# Designing a minibinder for a pentapeptide repeat protein

Target, a pentapeptide repeat-containing protein from Cyanophyceae: MKLTTLLTAAISMPIMLAAPAGAESSAHVRRLLETKECVGCDLSGAKLRGADLREANLQRANLRGADLRGAKLGGANLYVADLECARLNKAELGGAVLRFANLRNAKLESADLNGANLRFADLRGANLEKANLSDADLMMAELDFAKFKGAIVQGAMGLSH

Starting binder, 91 residues: MSKFDKEEMKDMLKNMTEEEFTKKFAKMLRENKGNLEFQDKLYEFFEEQHEKHGYDDEPVNLDGNEDVKDLDPDQEFMLRIMLKLMRAVQK

Predicted structure:
């Protein structure tokens, strides 16, 4: 049973309901790392630095303020995901689907977004300095105040603004 | 508005002024806050119309508009991109 399984997993710890604030998000992080499936999950503030999330299904996930520095997100499905203020420095997002994603004020410095689908994404205030946006599709993305200094943009669409 | 109506949306995009569309669409967004089925169908509709008509990248200015003052940032974003689509549809 799910409840019995959770209690059994927690028995090896001194605190049965051990997670302080964010217990639901801890379970969601475990589900994500074990299954690569976390549609609509609450992963806000999650510590996912360097995590292997290739091809993960994160549609509609709440990743506000999550630490995804160096995470491997190649081919991940982030459709309508909320990544506001997420730390994605040096994350690998090649071919990721970010259509309609909220990336307001996200930190994407030196991220690899080669071939990523950012159509209709909200990138207002995002830091994309030194990011690899080669072949990325940013058509209809909102880019006000985004920083692109040093970004690689060969073949990118939607940056003529 | 428990149900997304594709033909109503097409009519709005084709036949309304921006002022009329803004007022009606903002109301639709407020009435459907948290309605995932509505949101999914709206995104699908937007993508279909964009593929057909393209887009207009002229900035949308919503400053001082009373019809939109209570929209959250995600709702404001959707209105903004729908107005850009509307401009392309009506060209």
């Amino acid at each position: 049973m799910k409840l019995t399984t959770l209690l059994t997993a927690a028995i090896s710890m001194p605190i049965m309901l051990a997670a302080p604030a964010g217990a639901e998000s801890s379970a969601h992080v475990r589900r994500l790392l074990e299954t690569k499936e976390c549609v609509g999950c609450d992963l806000s503030g999650a510590k996912l630095r360097g995590a292997d999330l290739r091809e993960a299904n994160l549609q509609r996930a709440n990743l506000r303020g999550a630490d995804l520095r160096g995470a491997k997100l190649g081919g991940a499905n982030l459709y309508v995901a909320d990544l506001e203020c997420a730390r994605l420095n040096k994350a690998e997002l090649g071919g990721a689907v970010l259509r309609f994603a909220n990336l307001r004020n996200a930190k994407l410095e030196s991220a690899d977004l080669n071939g990523a689908n950012l159509r209709f994404a909200d990138l207002r205030g995002a830091n994309l300095e030194k990011a690899n946006l080669s072949d990325a599709d940013l058509m209809m993305a909102e880019l006000d105040f985004a920083k692109f200094k040093g970004a690689i943009v060969q073949g990118a669409m939607g940056l003529s603004h | 508005m428990s149900k997304f109506d594709k033909e109503e949306m097409k009519d709005m995009l084709k036949n309304m002024t921006e002022e009329e569309f803004t007022k009606k669409f903002a109301k639709m967004l407020r009435e459907n806050k948290g309605n995932l089925e509505f949101q999914d169908k709206l995104y699908e509709f937007f993508e279909e119309q964009h593929e057909k008509h393209g887009y207009d990248d002229e900035p949308v200015n919503l400053d001082g508009n009373e019809d939109v003052k209570d929209l959250d940032p995600d709702q404001e974003f959707m209105l903004r991109i729908m107005l850009k689509l509307m401009r392309a549809v009506q060209k």

The site lies on the target's loops, where a hydrophobic patch (V80, F100, F120, M139, M140) is accompanied by arginines (R60, R99, R104, R119, R124) and acidic residues (D122, E142, D144). The binder meets it with helix 3, helix 4 and the loop between them.

All structures and binding outcomes here are computer predictions, not measurements. Each mutant is built from and compared with the reference, the best design so far.

## The charged side chains of helices 3 and 4

What happens when E47L in helix 3 is combined with K84E in helix 4?

Prediction: The pair is predicted to be severely damaging. In the reference, binder E47 forms a salt bridge with target R99 and lies against F100 and F120, while binder K84 pairs with target E142. Neither replacement can form its predecessor's bridge, but the mutant cannot be placed reliably, and the two effects cannot be separated.

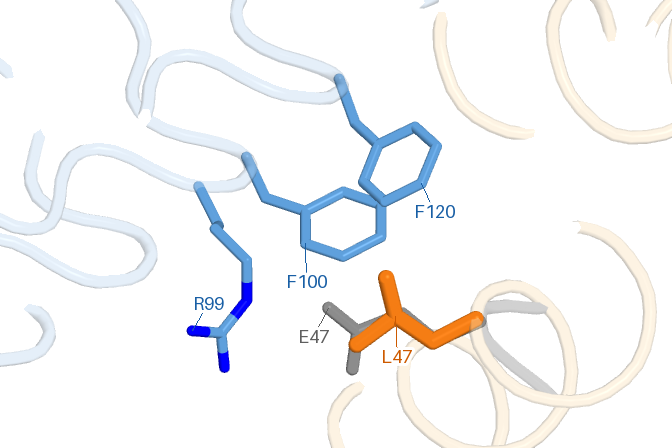
E47L is overlaid on the earlier pose, with the old side chain gray, the new one orange and target R99, F100 and F120 blue. Here and below, any dashes link polar atoms that lie close in one sampled model; the text counts only contacts that most of the models share.

How does E47F fare alone?

Prediction: It is expected to be highly damaging, and no dependable binding mode emerges. An aromatic ring might seem suited to target F100 and F120, but it probably cannot make up for the lost charge pairing with R99.

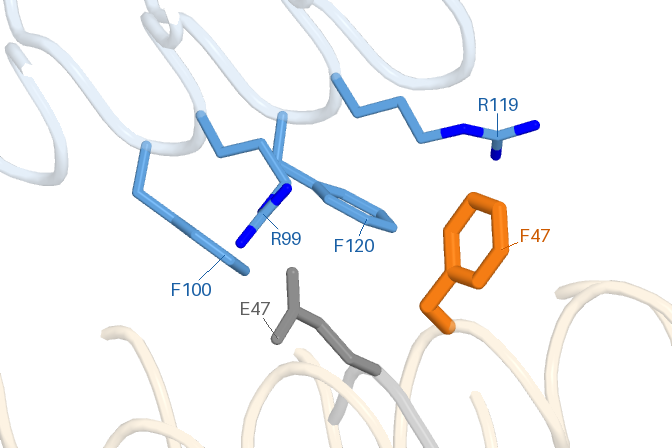
E47F is shown with target R99, F100, R119 and F120.

## The start of helix 4

What does F77N do?

Prediction: This mutation is predicted to be advantageous, and the mutant becomes the reference. Binder F77 touches target A121, D122 and E142, whereas the smaller asparagine touches only D122. Meanwhile, binder I81 moves from target F100 to F120 and M140, and binder H50 gains target M139. The benefit may come from this resettling.

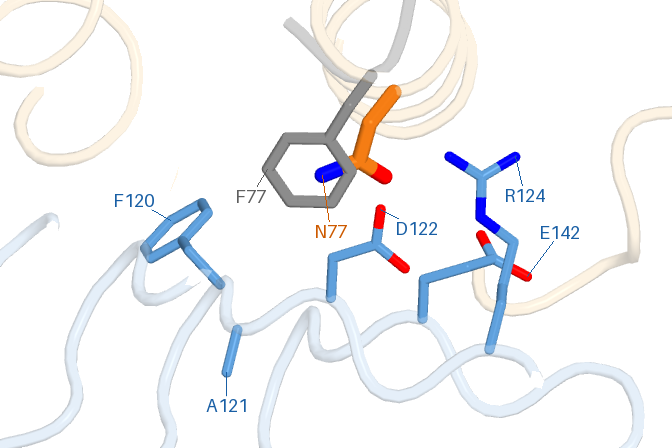
F77N is shown with target F120, A121, D122, R124 and E142.

What follows from reversing a charge with E76R?

Prediction: The reversal is predicted to be very damaging. Binder E76 forms a salt bridge with target R124, while arginine finds no lasting partner. It likely replaces attraction with repulsion.

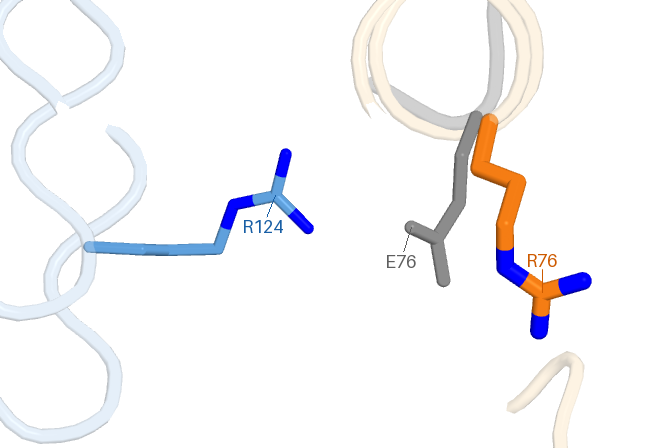
E76R appears beside target R124.

How does the binder respond to D74Q?

Prediction: The modelled effect is strongly damaging. The salt bridge from binder D74 to target R104 disappears, and the neutral glutamine only grazes target V80, F100 and N102. Binder H50 also loses its hydrogen bond to target R119 and its contact with M139. Polarity without charge seems insufficient at position 74.

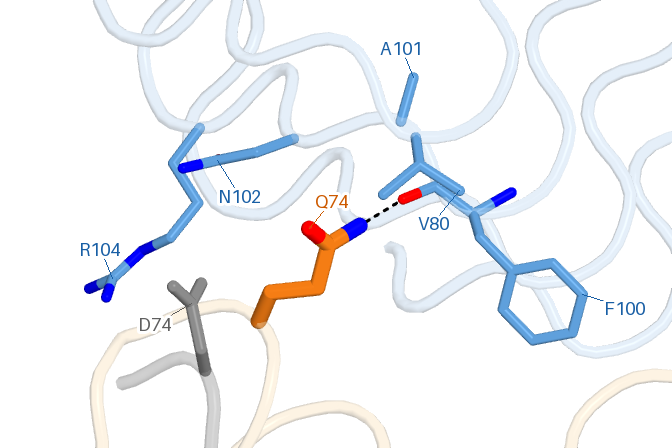
D74Q is shown among target V80, F100, N102 and R104.

## The hydrophobic patch

What does a larger ring do in helix 3, with F46W?

Prediction: Tryptophan here is predicted to be highly damaging. Both rings rest against target F100 and F120, but binder I81 loses contact with target M140. The extra bulk may disturb nearby packing, though so modest a change hardly explains the size of the loss.

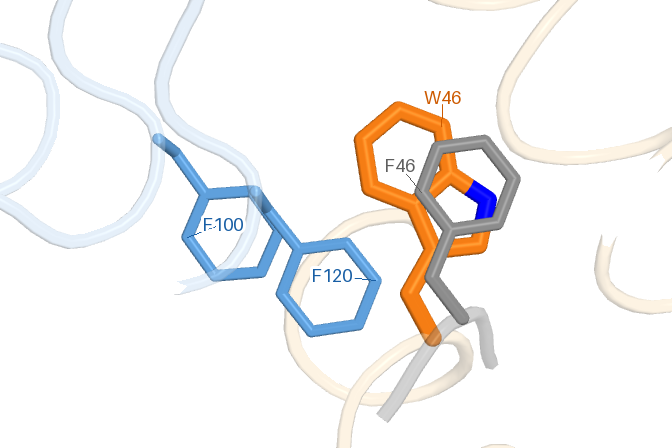
F46W is shown with target F100 and F120.

What about Y55W, in the binder's connecting loop?

Prediction: This mutation is expected to be damaging. Tyrosine and tryptophan both lie against target M139 and M140, so the contacts leave the difference unexplained.

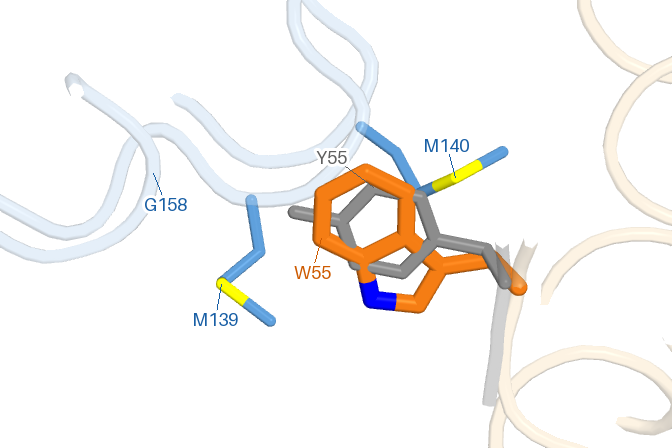
Y55W appears with target M139, M140 and G158.

## Around the target's arginines

How do D40W in helix 3 and E76D in helix 4 act together?

Prediction: Together they are predicted to be severely damaging. The reference pairs binder D40 with target R60 and binder E76 with target R124, whereas the mutant has no trustworthy placement. Removing one acid, shortening the other, or both could be responsible.

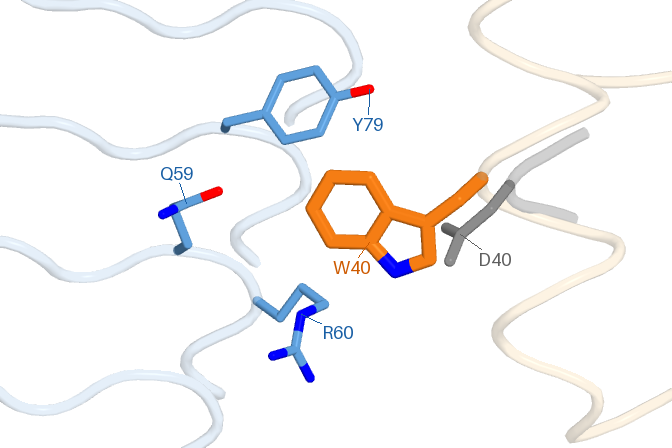
D40W is shown with target Q59, R60 and Y79.

Does L36K, earlier in helix 3, make a difference?

Prediction: It is predicted to be tolerated, with essentially no change, and is not carried forward. Leucine and lysine both merely brush target R60, which suggests that this position contributes little.

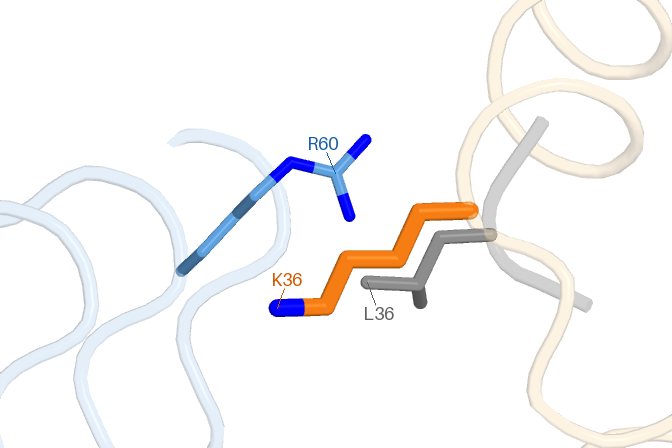
L36K appears near target R60.

## Where the helices meet the target's aromatic residues

What happens when E47D shortens an acid in helix 3?

Prediction: The shortening is predicted to be damaging. Aspartate keeps the salt bridge to target R99 but loses the packing against F100. Glutamate's extra methylene probably lets it serve both partners.

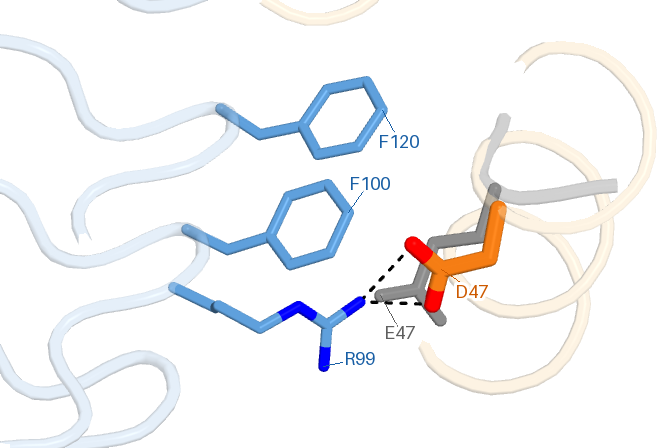
E47D is shown with target R99, F100 and F120.

How does H50F fare, one turn further along helix 3?

Prediction: Phenylalanine is predicted to be advantageous, and it joins F77N in the reference. Histidine's hydrogen bond to target R119 gives way to packing against that residue, while contacts with target F120, M139 and M140 remain. A nonpolar ring plausibly suits these largely hydrophobic surroundings better.

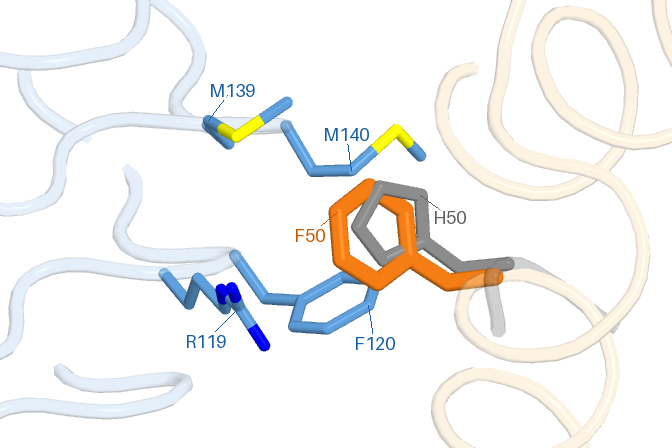
H50F is shown among target R119, F120, M139 and M140.

What results from M1K at the binder's N-terminus together with the reversion N77F in helix 4?

Prediction: The combination is expected to be advantageous, and both mutations enter the reference. Neither residue at position 1 holds a contact with the target. Binder N77 touches only target D122, whereas F77 reaches F100, F120, A121, D122 and E142.

That broader packing is a plausible cause, although neither mutation is tested alone here. Since removing the same ring helps earlier, its value may depend on the surrounding sequence, which now includes binder F50.

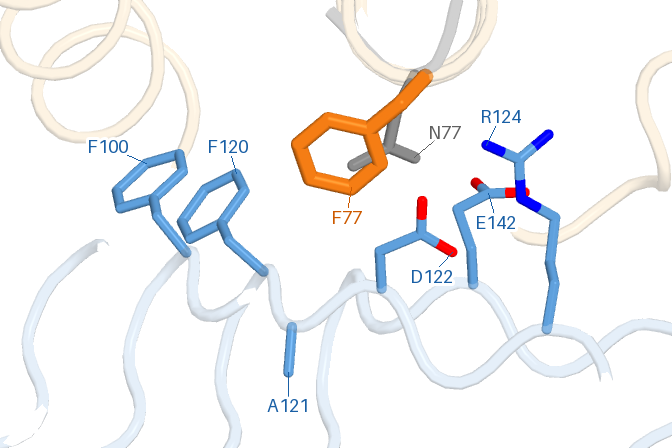
N77F is shown with target F100, F120, A121, D122, R124 and E142.

What do Y43K and E47D do together in helix 3?

Prediction: This mutant's changes are predicted to be very damaging. Binder Y43 covers target V80 and F100, but lysine retains only V80. Binder D47 keeps target R99 and F100 and gains a hydrogen bond to Y79, yet loses F120.

In helix 4, binder R80 loses target E142 and D144, and binder I81 loses target F120, although binder K84 gains target M140. Poorer coverage of the target's aromatic rings may contribute, but this mutant cannot apportion the loss.

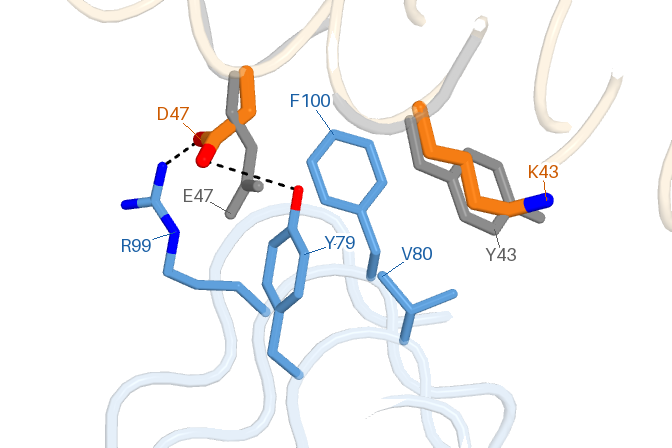
Y43K and E47D are shown with target Y79, V80, R99 and F100, with the old binder overlaid on the new pose.

## The acidic and basic residues along both helices

How does helix 4 respond to D74V with K84R?

Prediction: The computed effect is damaging. Binder R84 preserves the salt bridge to target E142, and also rests on M140 and hydrogen bonds to its backbone. Binder V74, however, loses the bridge to target R104 and finds no stable substitute.

Also gone are the backbone hydrogen bond from binder P73 to target R124 and the bridge from binder R80 to target D144. Losing the acid at 74 is a likely cause, given D74Q, but the effect of K84R alone is unknown.

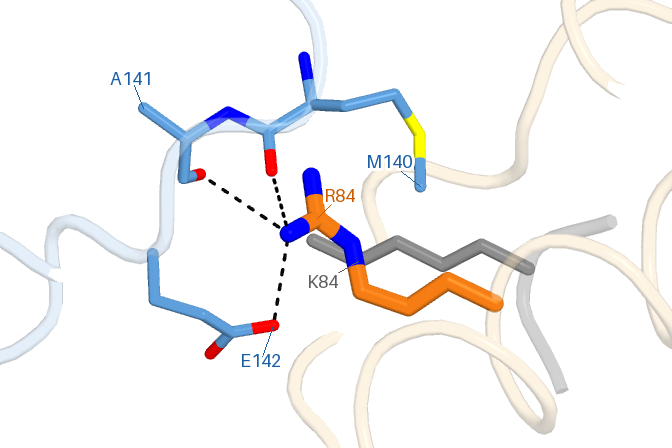
K84R appears with target M140, A141 and E142.

What does E47D do alone, now that the reference carries F50 and F77?

Prediction: Here it is predicted to be severely damaging. Aspartate retains target R99 and F100 and adds a hydrogen bond to Y79, but no longer reaches F120. Binder R80 also loses its bridge to target D144. In both backgrounds the shorter acid gives up an aromatic contact, suggesting that length matters alongside charge.

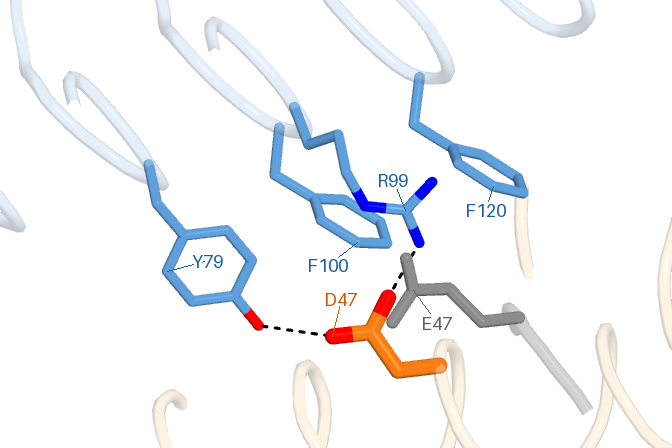
E47D is shown with target Y79, R99, F100 and F120.

## The whole interface

The best design overall: KSKFDKEEMKDMLKNMTEEEFTKKFAKMLRENKGNLEFQDKLYEFFEEQFEKHGYDDEPVNLDGNEDVKDLDPDQEFMLRIMLKLMRAVQK

It differs from the start by M1K and H50F, with position 77 back to phenylalanine, and its predicted binding is far better.

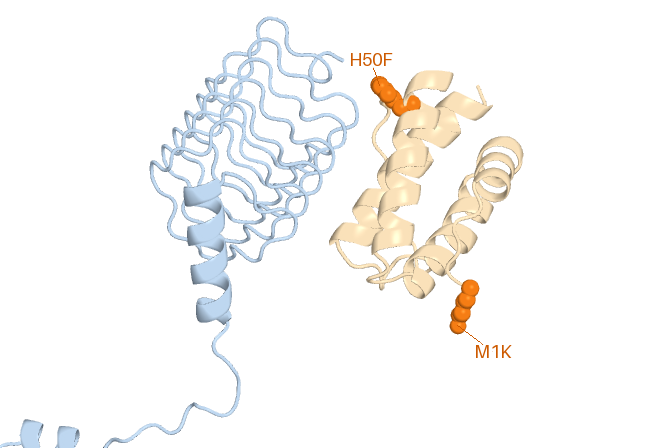
The final complex shows the target in pale blue and the binder in pale orange, with side chains that differ from the start as orange spheres.

The predictions favor a binder that covers the target's hydrophobic patch with aromatic residues (Y43, F46, F50, Y55 and, in this background, F77), supported by I81 and L85.

They also favor acids facing the target's arginines. The clearest cases are binder E47 with target R99, binder D74 with target R104, and binder E76 with target R124. Binder D40, E51 and K84 pair with target R60, R119 and E142 respectively, though none is tested alone.

The changes to avoid, by these predictions, are removing or reversing the charge on the interface acids, shortening the binder's glutamate at 47, and enlarging its rings at 46 or 55 to tryptophan.